# Designing a nanobody against a PTS sugar transporter subunit IIB

The surface this nanobody covers, on the PTS sugar transporter subunit IIB of Amnibacterium, is made up of one face of a helix and the loops beside it. Aliphatic side chains lie there among small polar residues and exposed backbone, with a few charged groups.

Target sequence: MQILTVCGAGVGTSEILRVTAQRALQRLGIEAVVTATDAEHVAALADDAQVILATSEKIASIGRTYAQVIVVDNILDQAEVEAKLADALD

Starting nanobody (VHH): QLQLVESGGGLVQAGGSLRLSCTASGSSNGMGWFRQGPGKEREFVAVINSSNGQTYYVDSVKGRFTISRDNAKNTLYLQMNSLKSEDTAVYYCAAFLLVRGEFRMYWGKGTRVTVSS

Predicted starting complex, target first:
Amino acid sequence: MQILTVCGAGVGTSEILRVTAQRALQRLGIEAVVTATDAEHVAALADDAQVILATSEKIASIGRTYAQVIVVDNILDQAEVEAKLADALD
Amino acid sequence: QLQLVESGGGLVQAGGSLRLSCTASGSSNGMGWFRQGPGKEREFVAVINSSNGQTYYVDSVKGRFTISRDNAKNTLYLQMNSLKSEDTAVYYCAAFLLVRGEFRMYWGKGTRVTVSS
Repeated sequence: MQILTVCGAGVGTSEILRVTAQRALQRLGIEAVVTATDAEHVAALADDAQVILATSEKIASIGRTYAQVIVVDNILDQAEVEAKLADALD
Repeated sequence: QLQLVESGGGLVQAGGSLRLSCTASGSSNGMGWFRQGPGKEREFVAVINSSNGQTYYVDSVKGRFTISRDNAKNTLYLQMNSLKSEDTAVYYCAAFLLVRGEFRMYWGKGTRVTVSS
């Protein structure tokens, strides 16, 4: 399973969201490859991904994709990301 | 507007230590340090979650840098040990704030750290 993280709030913030997501997946016992990307490159990677974690719907508006888009309000909120991933992957 | 004031930068020899401070004018969902080296993009260094204290580090500083916060003083610290020349950068304090469902970042003006051999 492949998961993308995309954050438009500045340099390196997609990587922070990737770390939050990896910690959430570990707690859920779910194996996935999490890749941090940006708005410029996310569309090219989306065809191989099952989930896109994004900080806004604007970033997640990448055209046609089968990936489930999840909007994360707080990239540092472990419980938020864990709950949203559990719901989406259940 | 959330205001962030950094201090503690300077010149230090390789292997030395520095402690950076950042005082915030108000609360935030998290705070952290970013840095920009010569000719490089600004990169994440360390972040701390305001509500649960969970910390995040870029791999290149893990084990050498420690982020901490004094909630009573609204002050963020970065203890930098075993400094290397590649740690030379302008260090920026940042705060993350969720405002009406929008994630926003606020930046300080930066403090320069120079590591000499």

Numbering runs sequentially along each chain, without an antibody scheme. Every structure and outcome here comes from computational prediction, and none has been confirmed by experiment.

At the start, binder Phe44, Val47 and Phe96 rest against Ile16 of the target helix, while binder Tyr56 meets Val19 and Arg23 and binder Met105 meets Thr13. In a neighbouring loop, target Leu76 touches binder Val47, Asn49, Tyr56 and Phe96, and target Asn74 and Ile75 touch binder Phe103. Each variant makes one edit to the template, meaning the best design so far, and is compared with it.

## N49W

The N49W variant is predicted to lose affinity for the target. Binder Asn49 lies against target Leu76 and hydrogen-bonds to its backbone, whereas the tryptophan variant has no reliably predicted pose. A bulky indole is probably a poor substitute for a small amide bonded to the main chain.

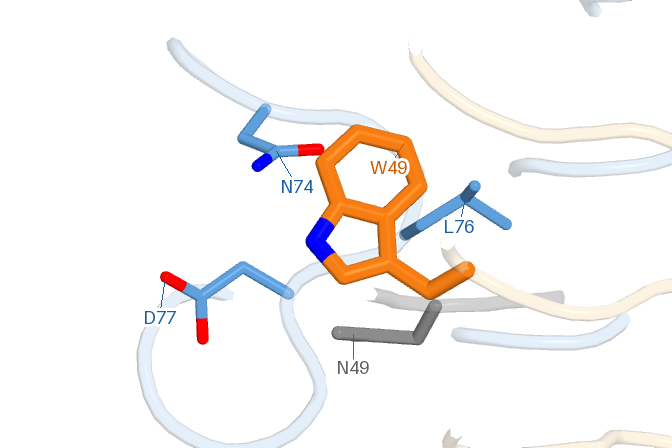
N49W near target Asn74, Leu76 and Asp77, with the old side chain in gray, the new one in orange and target residues in blue. The close-ups each come from a single predicted structure, whose polar contacts are dashed; the text counts only contacts that most of the models share.

## V47M

V47M appears detrimental to predicted binding. Binder Val47 bridges helix and loop by touching target Ile16 and Leu76. Methionine is also hydrophobic, but its placement is uncertain, and its longer, flexible chain may not suit the space that valine fills.

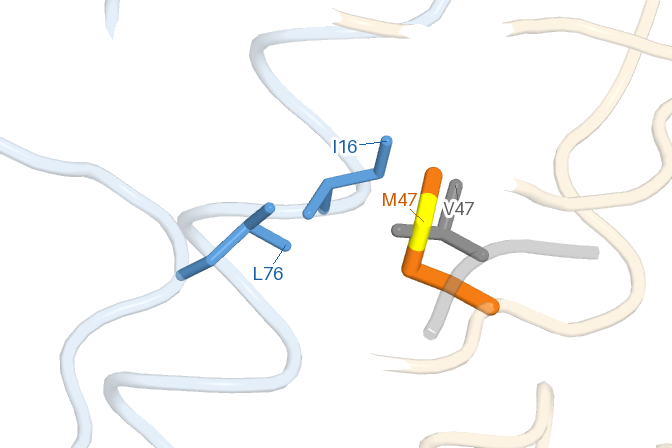
V47M beside target Ile16 and Leu76.

## G30W

If the binder takes on G30W, its engagement with the target is expected to be impaired. Binder Gly30 only grazes target Leu76, and with tryptophan no dependable arrangement emerges. Light contact at a glycine need not mean that there is room for a side chain.

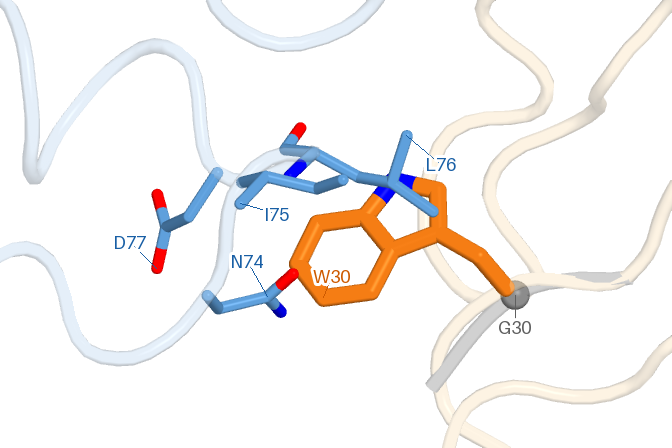
G30W laid onto the template's pose, near target Asn74, Ile75, Leu76 and Asp77.

## V47I

The V47I variant is computed to bind more weakly. Isoleucine keeps the branching of binder Val47 and adds just one carbon, yet the packing against target Ile16 and Leu76 gives way to an uncertain pose. Together with methionine, this suggests a tight limit on size.

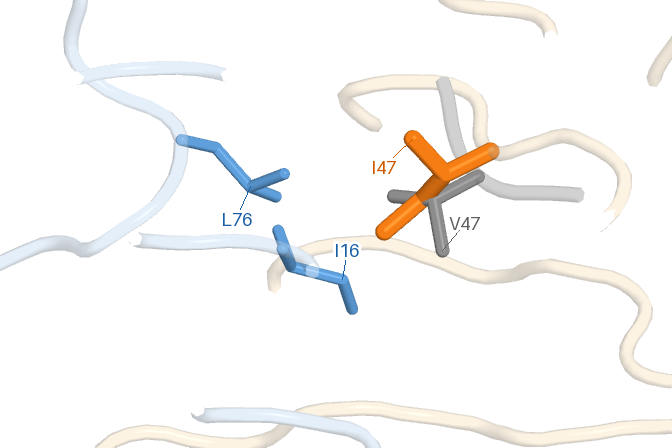
V47I with target Ile16 and Leu76.

## M105L

M105L appears beneficial to predicted binding. Binder Met105 rests on target Thr13, and leucine keeps that contact while also reaching Ala9 in the loop before the helix. Its branched, less flexible side chain plausibly fits these small residues more closely. The edit joins the template.

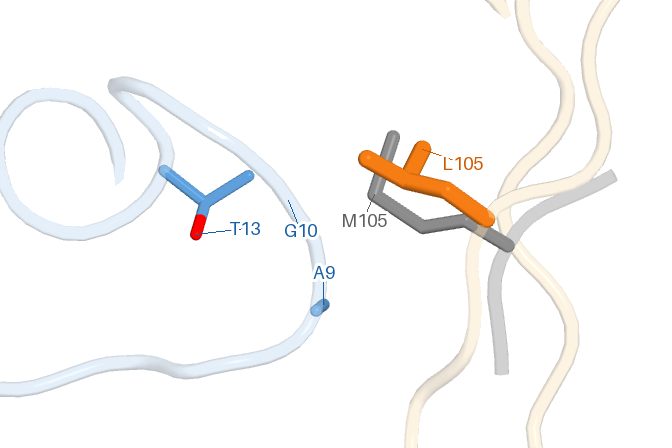
M105L beside target Ala9, Gly10 and Thr13.

## F103W

With F103W, the binder's modelled engagement is greatly enhanced. In the template, binder Phe103 lies against target Asn74, Ile75 and Leu76. Tryptophan retains these, extends to target Cys7 and Thr55, and hydrogen-bonds to the backbone of Asp73. The indole offers a broader surface and an NH donor that phenylalanine lacks, and both may contribute.

Contacts shift elsewhere too. Binder Phe44, Phe96 and Leu105 gain target Val19, Thr13 and Gly12, respectively, while target Leu76 loses its packing with binder Val47 and Tyr56 and its hydrogen bond from Tyr56. F103W is carried forward alongside M105L.

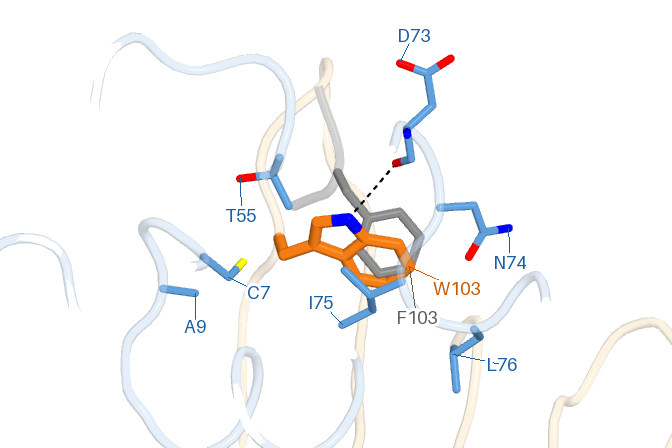
F103W among target Cys7, Ala9, Thr55 and Asp73 through Leu76.

## V47W

The V47W variant is predicted to lose much of its affinity. Binder Val47 now sits against target Ile16, and a tryptophan there cannot be placed with confidence. Like methionine and isoleucine, it is larger than valine, so crowding is again the likely cause.

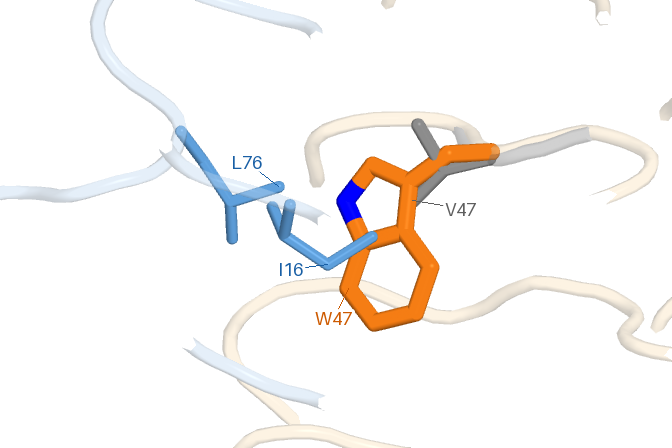
V47W laid onto the template's pose, beside target Ile16 and Leu76.

## N49S

N49S appears highly detrimental to computed binding. Binder Asn49 hydrogen-bonds to the backbone of target Leu76, while serine merely brushes that residue. Serine can donate a hydrogen bond but is probably too short to make this one, so polarity alone seems insufficient.

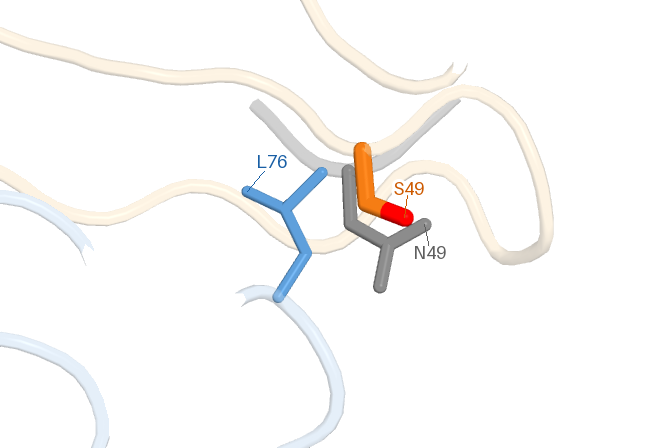
N49S next to target Leu76.

## W103M

If the binder takes on W103M, its engagement is expected to be roughly preserved. Methionine touches only target Ala9 and Asn74, giving up most of the indole's packing and its bond to Asp73. Binder Phe44, Phe96 and Leu105 also lose the helix contacts they gained with tryptophan.

In exchange, binder Val47 regains target Leu76, and binder Gln54 meets target Arg23 and hydrogen-bonds to Gln78. These gains may offset the losses, which is a reason to read the whole interface after any edit. The template keeps Trp103.

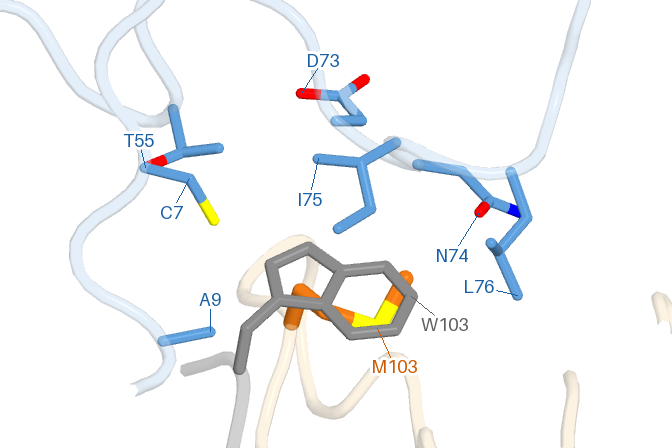
W103M among target Cys7, Ala9, Thr55 and Asp73 through Leu76.

## E102A

The E102A variant is predicted to keep about the template's affinity. Binder Glu102 hardly reaches target Glu57, whereas alanine settles against it. Removing a like charge might seem helpful, but the two carboxylates may interact too little for it to matter. The edit is not carried forward.

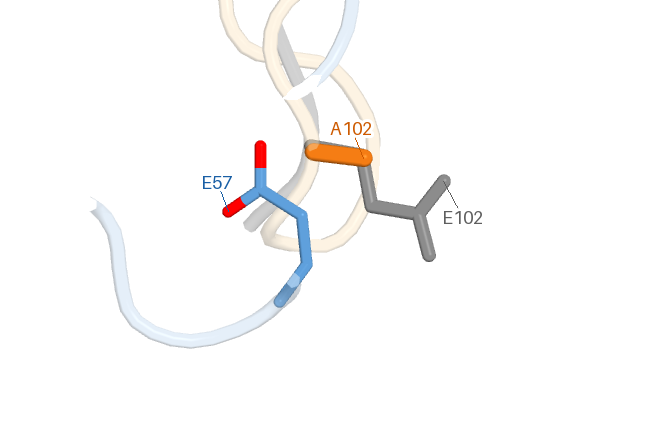
E102A beside target Glu57.

## G30V

G30V appears very damaging to modelled binding. The faint contact of binder Gly30 with target Leu76 is replaced by an unreliable pose. Valine is much smaller than tryptophan, so either space is very limited or the binder's loop needs the backbone freedom of glycine.

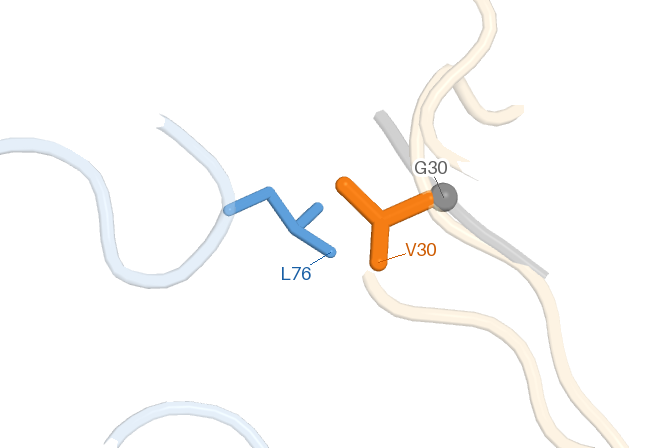
G30V laid onto the template's pose, near target Leu76.

## L98F

With L98F, engagement with the target is predicted to suffer. Binder Leu98 skims target Asp73, and phenylalanine finds no consistent contact with the target. An aromatic ring offers little to a carboxylate, although losing so marginal a contact does not fully explain the result.

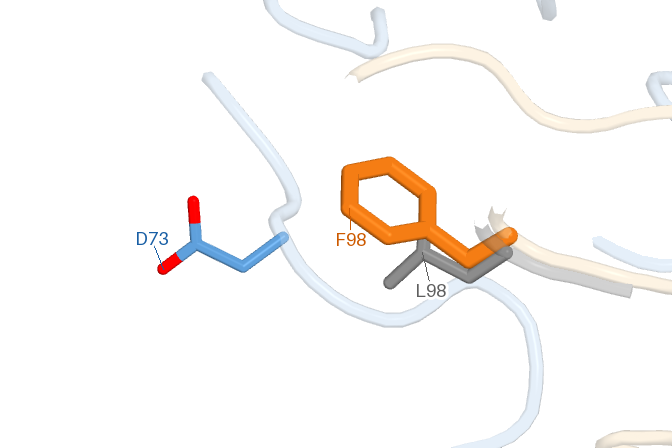
L98F near target Asp73.

## G30I

The G30I variant is expected to bind far more weakly. Where binder Gly30 just reaches target Leu76, isoleucine leaves the pose in doubt. Valine and tryptophan do likewise, which supports the inference that this position cannot accommodate hydrophobic bulk.

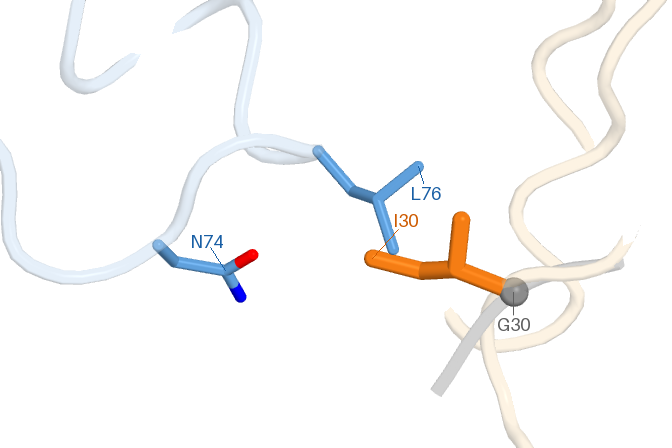
G30I laid onto the template's pose, near target Asn74 and Leu76.

## N29L

N29L appears strongly detrimental to predicted binding. Binder Asn29 and its leucine replacement both make only glancing contact with target Leu76, so the contacts do not explain the loss. One possibility is that asparagine helps to shape the binder's own loop.

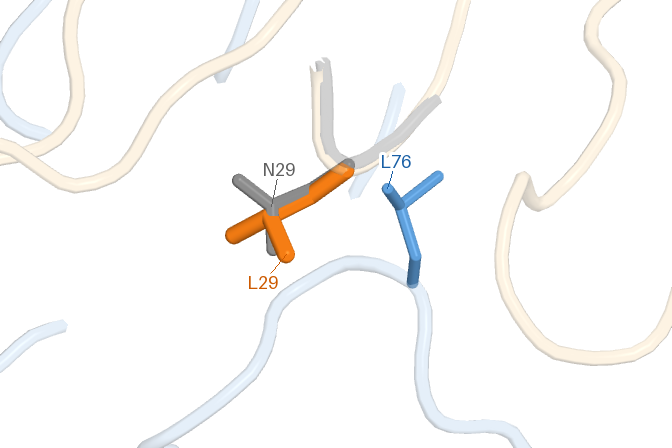
N29L near target Leu76.

## N49F

If the binder takes on N49F, its computed engagement is severely impaired. A phenyl ring cannot reproduce the hydrogen bond from binder Asn49 to the backbone of target Leu76, and no trustworthy pose is found. With tryptophan and serine, this points to a need for a donor of suitable size and reach.

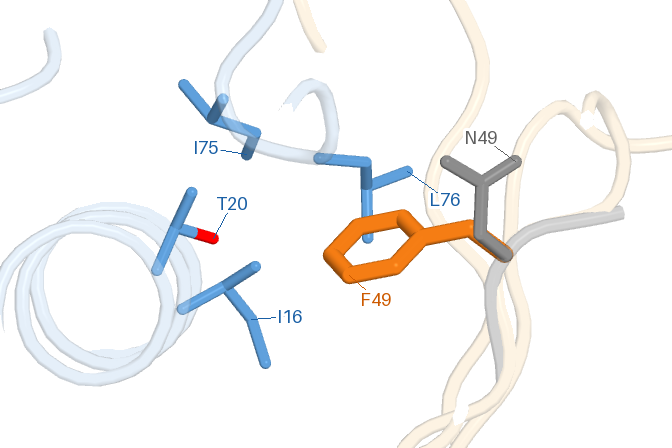
N49F laid onto the template's pose, among target Ile16, Thr20, Ile75 and Leu76.

## F96Y

The F96Y variant shows a large drop in predicted affinity. Tyrosine touches target Thr13 and Ile16 just as binder Phe96 does, but binder Phe34 loses its contact with Ile16. The added hydroxyl may disturb neighbouring packing, or be costly to bury in a largely nonpolar cluster.

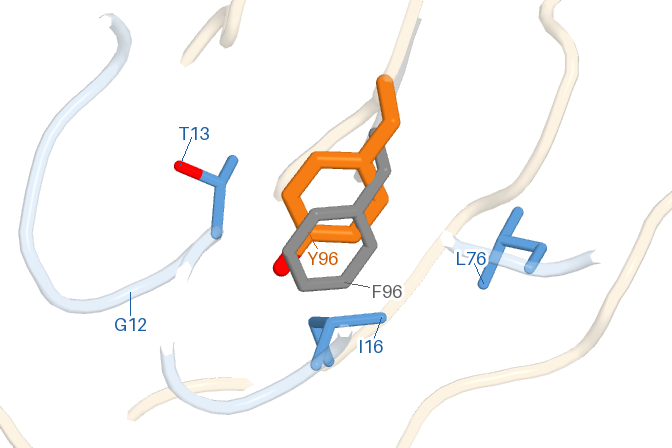
F96Y with target Gly12, Thr13, Ile16 and Leu76.

## L98R

L98R appears inconsequential for modelled binding. Binder Leu98 scarcely meets target Asp73, whereas arginine lies against it, forms a salt bridge and hydrogen-bonds to its backbone. The cost of stripping water from the charges and ordering a long side chain may cancel these gains. The template retains Leu98.

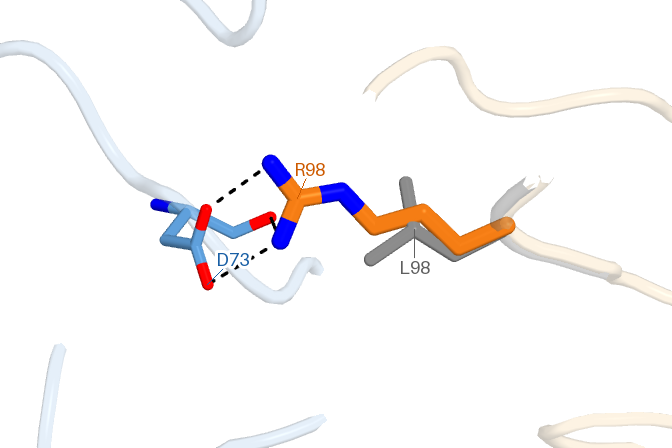
L98R beside target Asp73.

## Y56F

With Y56F, engagement with the target is expected to be enhanced. Phenylalanine covers target Val19 and Arg23 as binder Tyr56 does, and binder Gln54 gains a hydrogen bond to target Gln78. The tyrosine has already lost its bond to target Leu76 with F103W, so dropping the hydroxyl plausibly costs little and lets neighbouring residues adjust. The edit is kept.

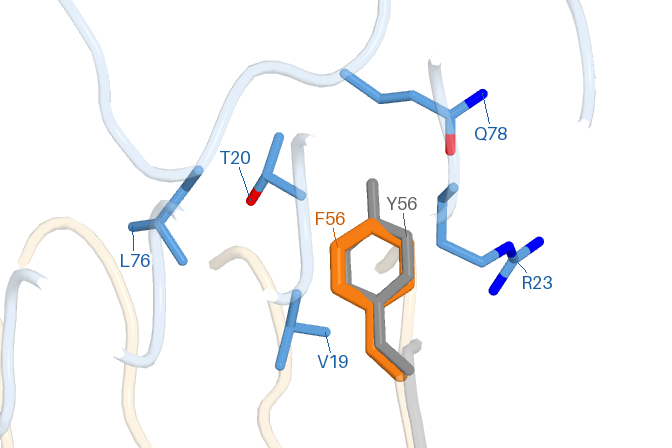
Y56F among target Val19, Thr20, Arg23, Leu76 and Gln78.

## M105L, F103W and Y56F together

The best design of the series carries M105L, F103W and Y56F. It is predicted to bind far better than the start, although confidence in its modelled interface is only moderate.

Final sequence: QLQLVESGGGLVQAGGSLRLSCTASGSSNGMGWFRQGPGKEREFVAVINSSNGQTFYVDSVKGRFTISRDNAKNTLYLQMNSLKSEDTAVYYCAAFLLVRGEWRLYWGKGTRVTVSS

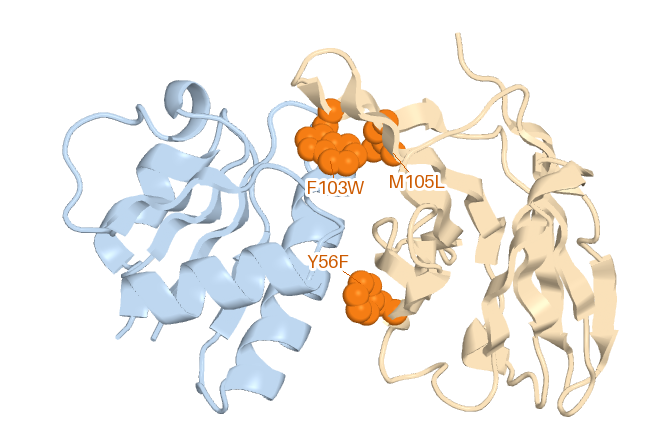
The whole final complex, with the target in pale blue, the binder in pale orange and the side chains changed by Y56F, F103W and M105L as orange spheres.

## What this target wants from a binder

Along the target helix, the predictions favor closely fitted nonpolar side chains. Binder Phe34, Phe44, Val47 and Phe96 gather around target Ile16, binder Leu105 covers target Gly12 and Thr13, and binder Phe56 lies on target Val19 and Arg23. Phenylalanine is preferred to tyrosine at both 56 and 96.

At the target loops, they favor hydrogen bonds to exposed backbone: binder Asn49 to target Leu76, and binder Trp103 to target Asp73. Tryptophan also packs broadly and far outperforms phenylalanine, though methionine does about as well through different contacts. Nearby, binder Gln54 adds a polar link to target Gln78.

The predictions argue against enlarging binder Val47, putting hydrophobic bulk at Gly30, exchanging Asn49 for serine or an aromatic residue, and placing leucine at 29 or phenylalanine at 98. Adding a salt bridge at binder position 98 or removing a charge at 102 brings no clear predicted benefit, which suggests that shape and backbone hydrogen bonding matter more here than charge at those positions.